Tuning an antibody against a bacterial DUF6429 protein

The target, a bacterial DUF6429 domain-containing protein: MQKDKINMLTLLLLYLNSWEEKGYFEPVRRAWKGHDFDTLNKLEEEGLITQSKTAKSLFLTEKGIEVAKGLESLLNNLKVE

The starting antibody Fv: VH: EVQLQQSGAELVRPGALVKLSCKASGFTIKFYPIHWVKQRPEQGLEWIGWIHPGLGLIIYDPRFRGKASITADTSSNTAYLQLSSLTSEDAAVYYCATTRILGDQYYGYWGQGTTLTVSA VL: DIQMTQSPSSLFASLGGKVTITCKASQDIYNRLAWFQHKPGKGPRLLIHYASTLAPGIPSRFSGSGSGRDYSFSISNLEPEDIATYYCLQVIGIQTFGGGTKLEIK

Predicted structure:
């Protein structure tokens, strides 16, 4: 469905614009919330991101990073002239 | 844990249509590409195409356009390969496969294959 | 379309020995190449991805190398379980298998 496509592309965009925030033992990946509320809520429902009520940014989960890396790999393999 | 379970052997008549299935467990196919591969003993392996169900994107080798139709049903976690206008050239073992990237590790998973026989 | 030329089409080797298989692409594939082992009655098994990186659980006696259009795959310390057909696969756009190499051990 077109909604699923929008959600997957939004996840990829979140990942590509994300930054690593270094912690003492385990770094995390964060991205800005600048996307449709229903899209972000669906991505969270699917376990791909974790949102905070008060922050302007969100966290990508391990599953979200895995899925996004797979999407990025597909793009890299569709190289055109 | 990650498994691709393919449907059983098929015996079909020339000119008929068949739909092969590939049910995933241990992961959700919505988020990953599912590939289809044809294997004939004298011809080796041939890539047919892939579908990414979440993106709604399907890519075919041009040699299989008009012959193969790849679909997926995310509610049943199953991908399908439909073959039409069957001939003896379509008799083969058909595999589904997927890939996952976990950290720096690249995993390949394959189904057990489905044998398609086309009887004269 | 990118064509893959795999050589040789068949090999005979001794236990404990080493074999090398090559794949040449019709154009640069930027290390987007995988190697697979295929035994009758089973699905293919991923050995190497991105030209040279071993898949998880694959013994280090399997190796891959190359760049551009020219890629090689080697098995050292051959074991009876290595009797199989081996394929390269380029994964840019329309993916293409090499013709395969049937390995037999005397």
């Amino acid at each position: 469905m077109q909604k699923d496509k929008i959600n997957m592309l939004t996840l990829l965009l979140l990942y590509l614009n994300s930054w690593e925030e270094k912690g003492y033992f385990e770094p995390v990946r964060r991205a800005w919330k600048g996307h449709d509320f229903d899209t972000l809520n669906k991505l969270e429902e699917e376990g791909l991101i974790t949102q905070s009520k008060t922050a302007k940014s969100l966290f990508l989960t391990e599953k979200g990073i895995e899925v996004a890396k797979g999407l990025e790999s597909l793009l890299n393999n569709l190289k055109v002239e | 844990e990650v498994q691709l379970q393919q449907s059983g052997a098929e015996l079909v008549r020339p000119g008929a249509l068949v739909k092969l299935s590939c049910k995933a467990s241990g992961f959700t196919i919505k988020f990953y590409p599912i590939h289809w591969v044809k294997q004939r003993p004298e011809q080796g392996l041939e890539w047919i195409g892939w579908i990414h169900p979440g993106l709604g994107l399907i890519i075919y080798d041009p040699r299989f356009r008009g012959k193969a139709s790849i679909t997926a049903d995310t509610s049943s976690n199953t991908a399908y390969l439909q073959l039409s206008s069957l001939t003896s050239e379509d008799a083969a073992v058909y595999y589904c496969a997927t890939t996952r990237i976990l950290g720096d590790q690249y995993y390949g998973y394959w189904g057990q294959g489905t044998t398609l026989t086309v009887s004269a | 379309d990118i064509q893959m030329t795999q050589s040789p089409s068949s090999l005979f080797a001794s236990l404990g020995g080493k074999v090398t298989i090559t794949c040449k692409a019709s154009q640069d594939i930027y290390n987007r190449l995988a190697w697979f082992q295929h035994k009758p009655g089973k699905g293919p098994r991923l050995l190497i991805h991105y030209a040279s990186t071993l898949a998880p659980g694959i013994p280090s006696r399997f190796s891959g190398s190359g760049s551009g259009r020219d890629y090689s795959f080697s098995i050292s310390n051959l074991e009876p379980e290595d009797i199989a057909t081996y394929y390269c696969l380029q994964v840019i756009g329309i993916q293409t298998f090499g013709g395969g190499t049937k390995l037999e051990i005397k």

The site is largely helical, with hydrophobic residues such as the target's Met8, Val67, Leu71 and Leu74 alongside the acidic Asp4, Glu46 and Glu66. Antibody residues are marked heavy-chain or light-chain and numbered sequentially along each chain. Every structure and outcome here is a computer prediction, with no experiment behind it. Each candidate is compared with the baseline, the best design so far.

Problem: Heavy-chain Tyr32 hydrogen-bonds to and rests against the target's Glu66, while heavy-chain Pro33 touches target Leu74. What do Tyr32Lys and Pro33Leu do together?

Solution: Predicted affinity falls sharply, and no reliable binding arrangement emerges. Losing proline's rigidity may disturb CDR-H1, but the two mutations cannot be separated.

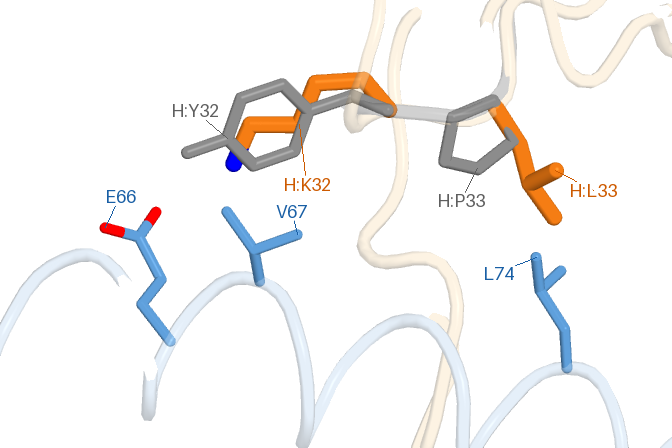
Heavy-chain Tyr32Lys and Pro33Leu overlaid on the baseline pose near target Glu66, Val67 and Leu74, with old side chains gray, new ones orange and target residues blue. Throughout, dashed lines are the polar contacts of just the one model drawn; the discussion ignores those that don't recur across predictions.

Problem: Heavy-chain Leu55, in CDR-H2, sits against the target's Leu9 and Leu71. How does Leu55Arg fare?

Solution: There is a steep fall in predicted affinity, and the antibody's placement becomes uncertain. Burying a charge among leucines is probably costly.

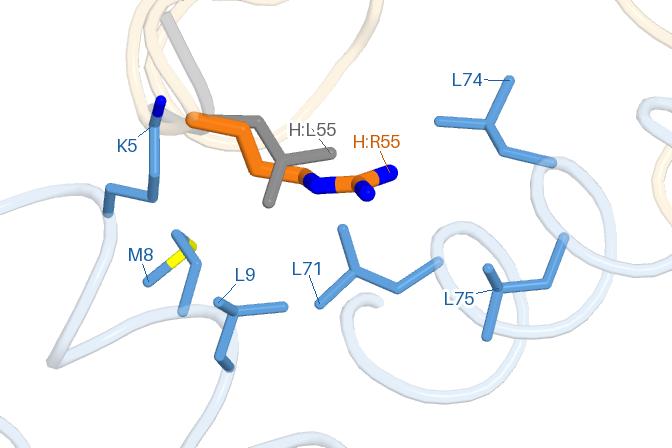
Heavy-chain Leu55Arg overlaid on the baseline pose near target Met8, Leu9 and Leu71.

Problem: What happens with heavy-chain Tyr32Arg alone, replacing the ring beside target Glu66?

Solution: Predicted affinity holds about level, and the baseline stays. The arginine finds no lasting partner. Heavy-chain Arg100 loses its salt bridge to target Glu66, and light-chain Arg32 its hydrogen bond to target Asn77. New contacts may compensate: heavy-chain Leu102 and Gln105 reach target Val67 and Ser73, respectively.

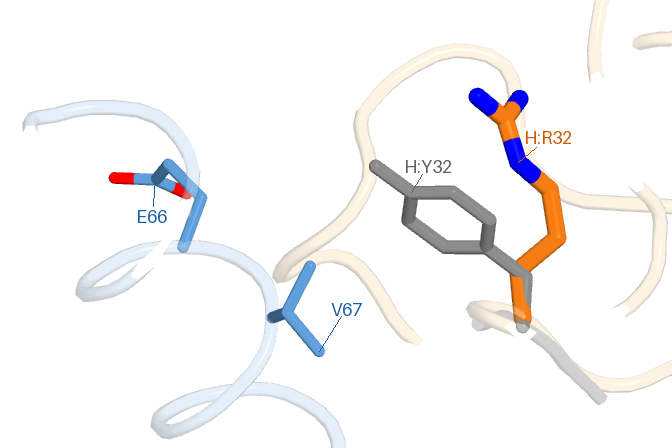
Heavy-chain Tyr32Arg near target Glu66 and Val67.

Problem: Heavy-chain Phe31, in CDR-H1, nestles among the target's Met8, Glu46, Leu48, Lys63 and Val67. What follows from Phe31Ile?

Solution: Predicted affinity falls a long way, with no dependable model of the complex. Isoleucine is hydrophobic too, so the pocket seems to need the ring's size and flat shape.

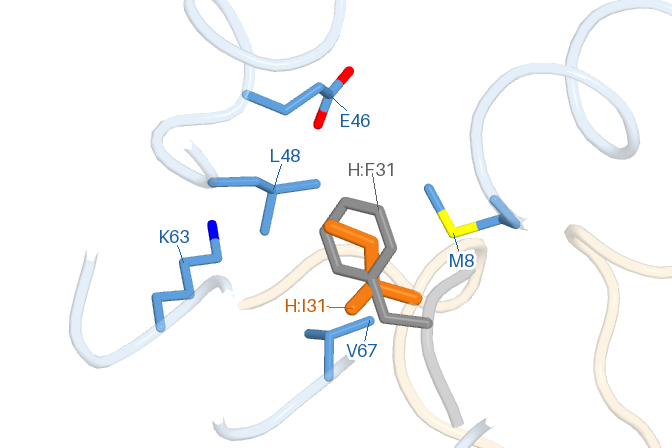
Heavy-chain Phe31Ile near target Met8, Glu46, Leu48, Lys63 and Val67.

Problem: Heavy-chain Ile29, also in CDR-H1, has no consistent contact with the target. What does Ile29Val do?

Solution: Predicted affinity rises, and this candidate becomes the baseline. Valine makes no lasting contact either, so the contacts offer no explanation, though the smaller side chain might let the loop settle differently.

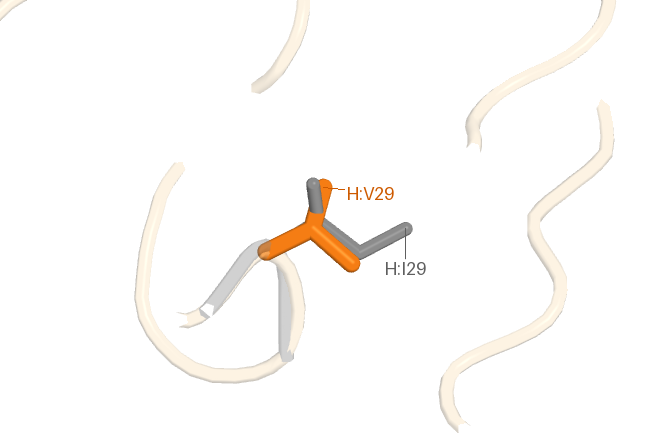
Heavy-chain Ile29Val, with no target residue close enough to draw.

Problem: Heavy-chain Gly56, in CDR-H2, has no regular partner on the target. What about Gly56Arg?

Solution: This time predicted affinity falls. The arginine reaches the target's Met1, but that contact may not repay the loss of glycine's backbone freedom.

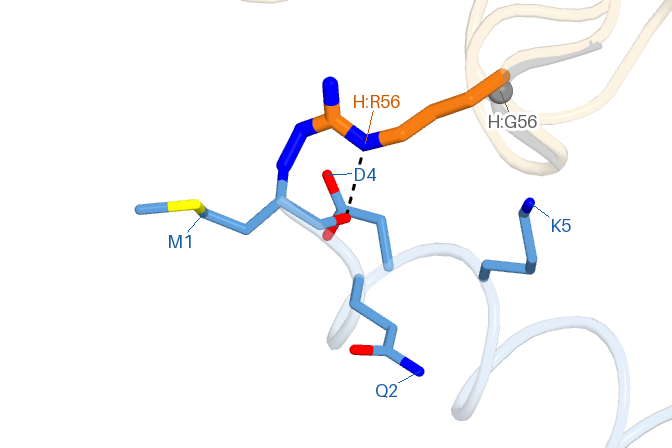
Heavy-chain Gly56Arg near target Met1, Gln2, Asp4 and Lys5.

Problem: Light-chain Arg32, in CDR-L1, hydrogen-bonds to the target's Asn77. How does Arg32Tyr compare?

Solution: The candidate's predicted affinity falls. Tyrosine keeps no stable hold on the target, suggesting that arginine's long, flexible reach matters for this bond.

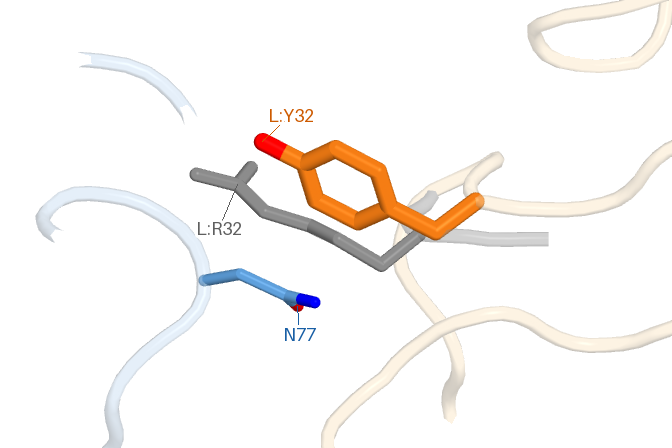
Light-chain Arg32Tyr near target Asn77.

Problem: Heavy-chain Phe31 fills its pocket, and heavy-chain Tyr32 now touches target Val67 as well as Glu66. What comes of Phe31Ser with Tyr32Gly?

Solution: Predicted affinity falls heavily, and the pose cannot be trusted. Removing both rings probably strips away much of the loop's packing, though neither mutation's share is known.

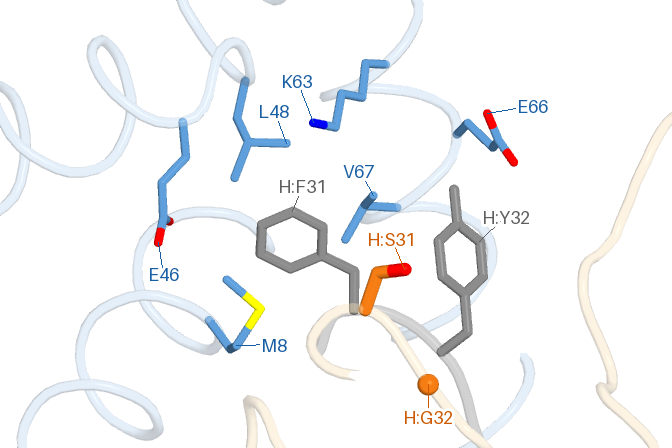
Heavy-chain Phe31Ser and Tyr32Gly overlaid on the baseline pose near target Met8, Leu48, Glu66 and Val67.

Problem: What if heavy-chain Phe31Ser, in that same pocket, is paired with heavy-chain Leu55Phe, beside target Leu9 and Leu71?

Solution: Again the fall in predicted affinity is large, and the docking is unresolved. The emptied pocket could be enough to explain it, so phenylalanine at heavy-chain position 55 cannot be judged separately.

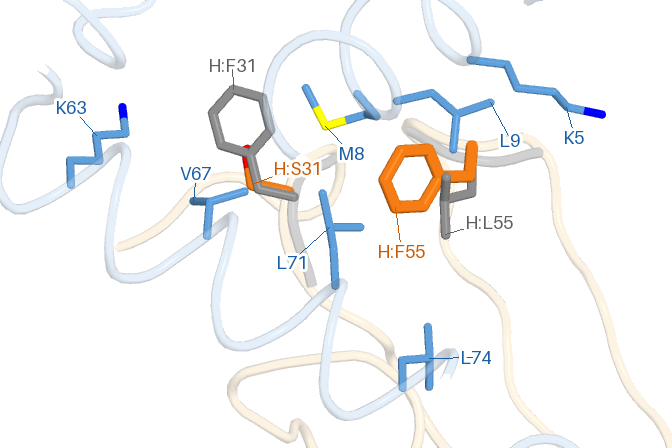
Heavy-chain Phe31Ser and Leu55Phe overlaid on the baseline pose near target Met8, Leu9, Val67 and Leu71.

Problem: Heavy-chain His52, in CDR-H2, leans on the target's Leu71 and Leu74. What is the effect of His52Trp?

Solution: Predicted affinity falls. Tryptophan keeps both contacts and adds target Met8 and Gly70, and heavy-chain Leu55 also reaches that methionine. However, heavy-chain Pro33 loses target Leu74. The bigger ring may crowd its neighbors, so more contact need not mean a better fit.

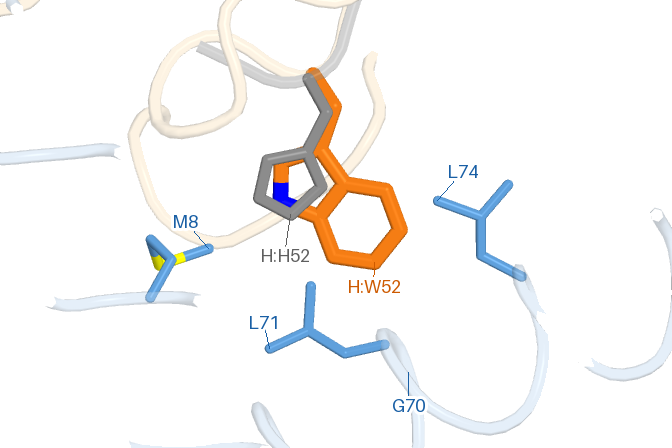
Heavy-chain His52Trp near target Met8, Gly70, Leu71 and Leu74.

Problem: Heavy-chain Leu57, in CDR-H2, makes no persistent contact with the target. Where does Leu57Met lead?

Solution: Up goes predicted affinity, and the mutation joins the baseline. Methionine just grazes the target's Leu75 and Leu78. Its unbranched, flexible side chain plausibly reaches this hydrophobic edge more easily.

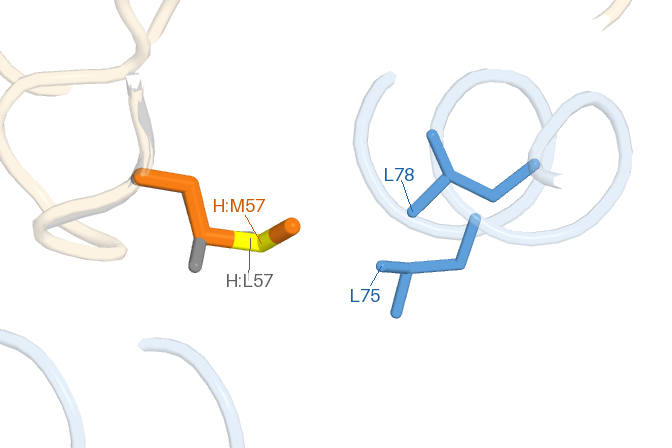
Heavy-chain Leu57Met near target Leu75 and Leu78.

Problem: Light-chain Gly93, in CDR-L3, forms a hydrogen bond between its own backbone and that of target Asn77. What does Gly93Leu bring?

Solution: It brings a large fall in predicted affinity. Leucine touches target Leu78, but the backbone bond disappears. Heavy-chain Tyr32 gains target Val67 while heavy-chain Pro33 loses target Leu74. A bulky side chain probably prevents the close approach that glycine allows.

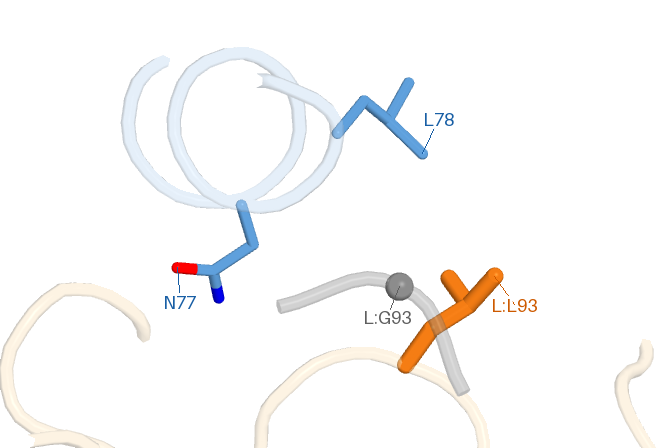
Light-chain Gly93Leu near target Asn77 and Leu78.

Problem: Heavy-chain Pro53 only brushes the target's Met1, and heavy-chain Leu102, in CDR-H3, now only brushes target Glu66. How do Pro53Leu and Leu102Ile do together?

Solution: Predicted affinity rises, and both mutations enter the baseline. Heavy-chain Ile102 settles against target Glu66, while heavy-chain Leu53 has no regular contact. Heavy-chain Tyr32 picks up target Val67, and heavy-chain Leu55 lets go of target Leu9. Snugger packing around the glutamate may help, but neither mutation can claim the gain alone.

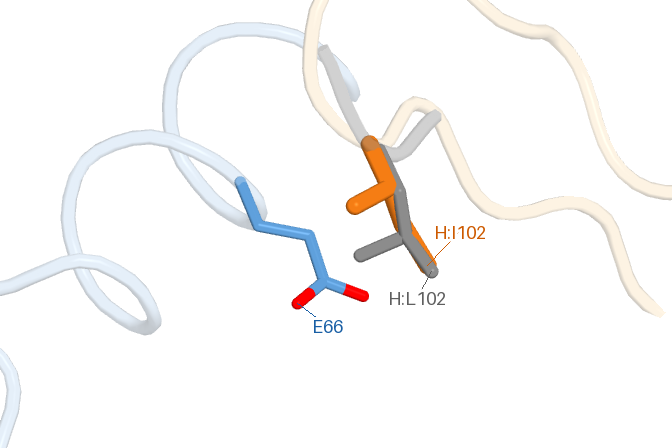
Heavy-chain Leu102Ile near target Glu66.

Problem: Heavy-chain Ile101, in CDR-H3, lies against the target's Lys69, and light-chain Arg32 now touches target Val80 besides bonding to Asn77. What happens with heavy-chain Ile101Thr plus light-chain Arg32Ser?

Solution: Predicted affinity falls substantially. The threonine merely skims target Glu66, the serine has no lasting partner, and light-chain Tyr30 and Ile92 both lose target Val80. Shortening two side chains likely loosens both regions, in unknown proportions.

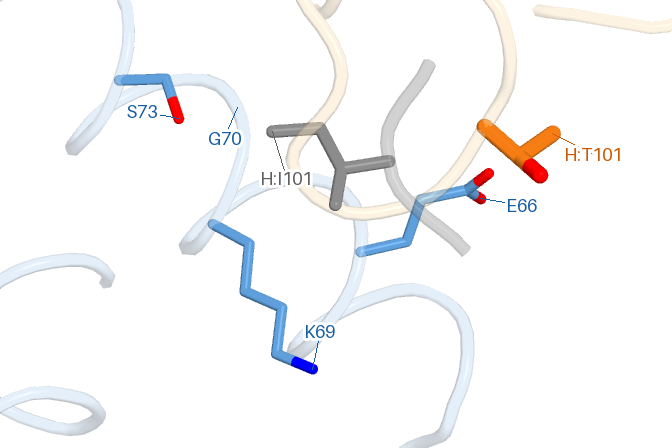
Heavy-chain Ile101Thr near target Glu66, Lys69, Gly70 and Ser73.

Problem: Light-chain Tyr30, in CDR-L1, covers Val80 and Glu81 at the target's C-terminus. What does Tyr30Asn do?

Solution: Predicted affinity is essentially unchanged, so the baseline stands. Asparagine gives up those contacts, and light-chain Ile92 loses target Val80. Meanwhile, heavy-chain Lys30 packs against target Asp4, and heavy-chain Tyr106 hydrogen-bonds to target Ser73. These gains may offset the losses, or the tail may contribute little.

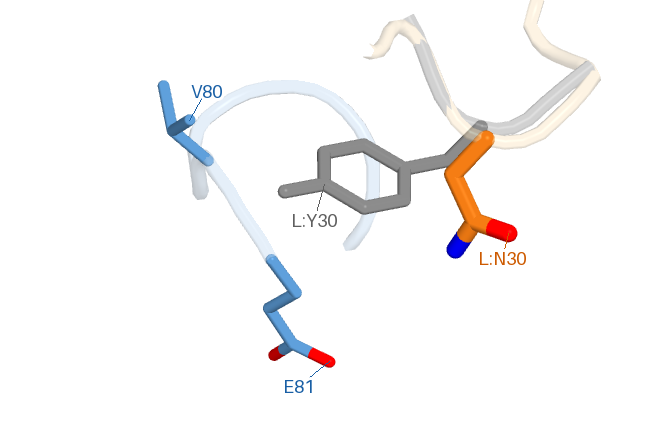
Light-chain Tyr30Asn near target Val80 and Glu81.

Problem: With heavy-chain Phe31 in its pocket and light-chain Tyr30 on the target's tail, what results from heavy-chain Phe31Glu and light-chain Tyr30Arg?

Solution: Predicted affinity falls steeply, leaving no convincing pose. The glutamate is the likelier cause, since it would put a negative charge in a partly hydrophobic pocket beside target Glu46, but this pairing does not isolate it.

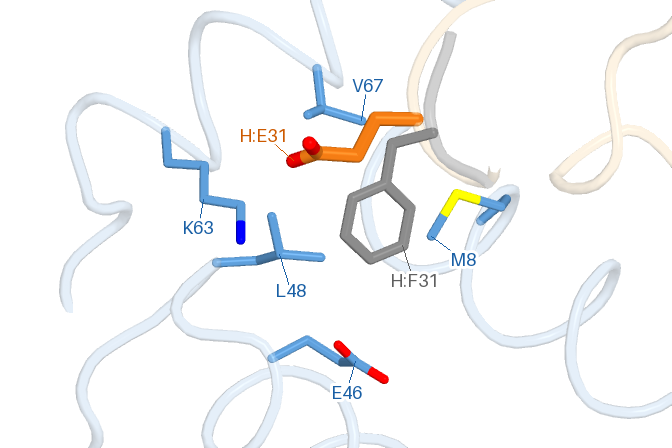
Heavy-chain Phe31Glu overlaid on the baseline pose near target Met8, Glu46, Leu48, Lys63 and Val67.

Problem: Heavy-chain Leu55 still rests on the target's Leu71. How does Leu55Lys fare?

Solution: The fall in predicted affinity is severe, and the antibody has no well-defined position. As with arginine, a positive charge appears to suit this hydrophobic patch poorly.

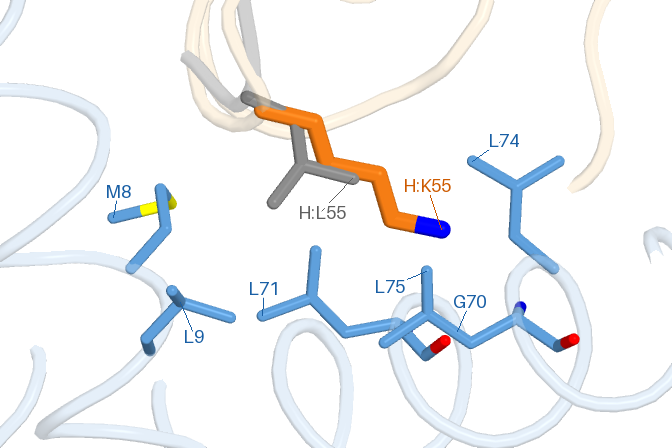
Heavy-chain Leu55Lys overlaid on the baseline pose near target Leu9, Leu71 and Leu74.

The best design overall carries heavy-chain Ile29Val, Pro53Leu, Leu57Met and Leu102Ile. Its interface is confidently modelled, and its predicted affinity is far above that of the starting antibody.

Its sequence: VH: EVQLQQSGAELVRPGALVKLSCKASGFTVKFYPIHWVKQRPEQGLEWIGWIHLGLGMIIYDPRFRGKASITADTSSNTAYLQLSSLTSEDAAVYYCATTRIIGDQYYGYWGQGTTLTVSA VL: DIQMTQSPSSLFASLGGKVTITCKASQDIYNRLAWFQHKPGKGPRLLIHYASTLAPGIPSRFSGSGSGRDYSFSISNLEPEDIATYYCLQVIGIQTFGGGTKLEIK

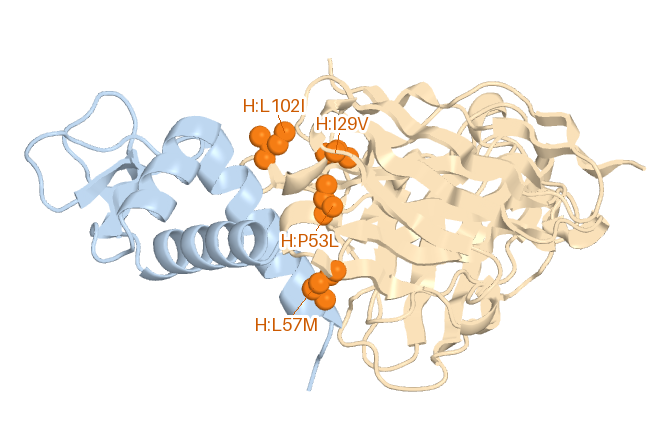
The final complex, with the target pale blue, the antibody pale orange and the side chains that differ from the start as orange spheres.

The predictions favor a binder that keeps a hydrophobic core. That means phenylalanine at heavy-chain position 31, in the pocket around target Met8, Leu48 and Val67, and leucine at heavy-chain 55, against target Leu71. Histidine is preferred to tryptophan at heavy-chain 52, and methionine at heavy-chain 57 extends the packing to target Leu78. Valine at heavy-chain 29 helps without touching the target, while heavy-chain Leu53 and Ile102 are supported only as a pair.

Around this core, the models favor light-chain Arg32 and Gly93 for their hydrogen bonds to target Asn77. The final design also retains salt bridges from heavy-chain Lys30 to target Asp4 and Glu46, and from heavy-chain Arg100 to target Glu66, though neither residue is mutated here. Heavy-chain 32 tolerates arginine, and light-chain 30 tolerates asparagine. The predictions argue against removing the ring at heavy-chain 31, placing a positive charge at heavy-chain 55, or putting bulky side chains in place of the glycines at heavy-chain 56 and light-chain 93.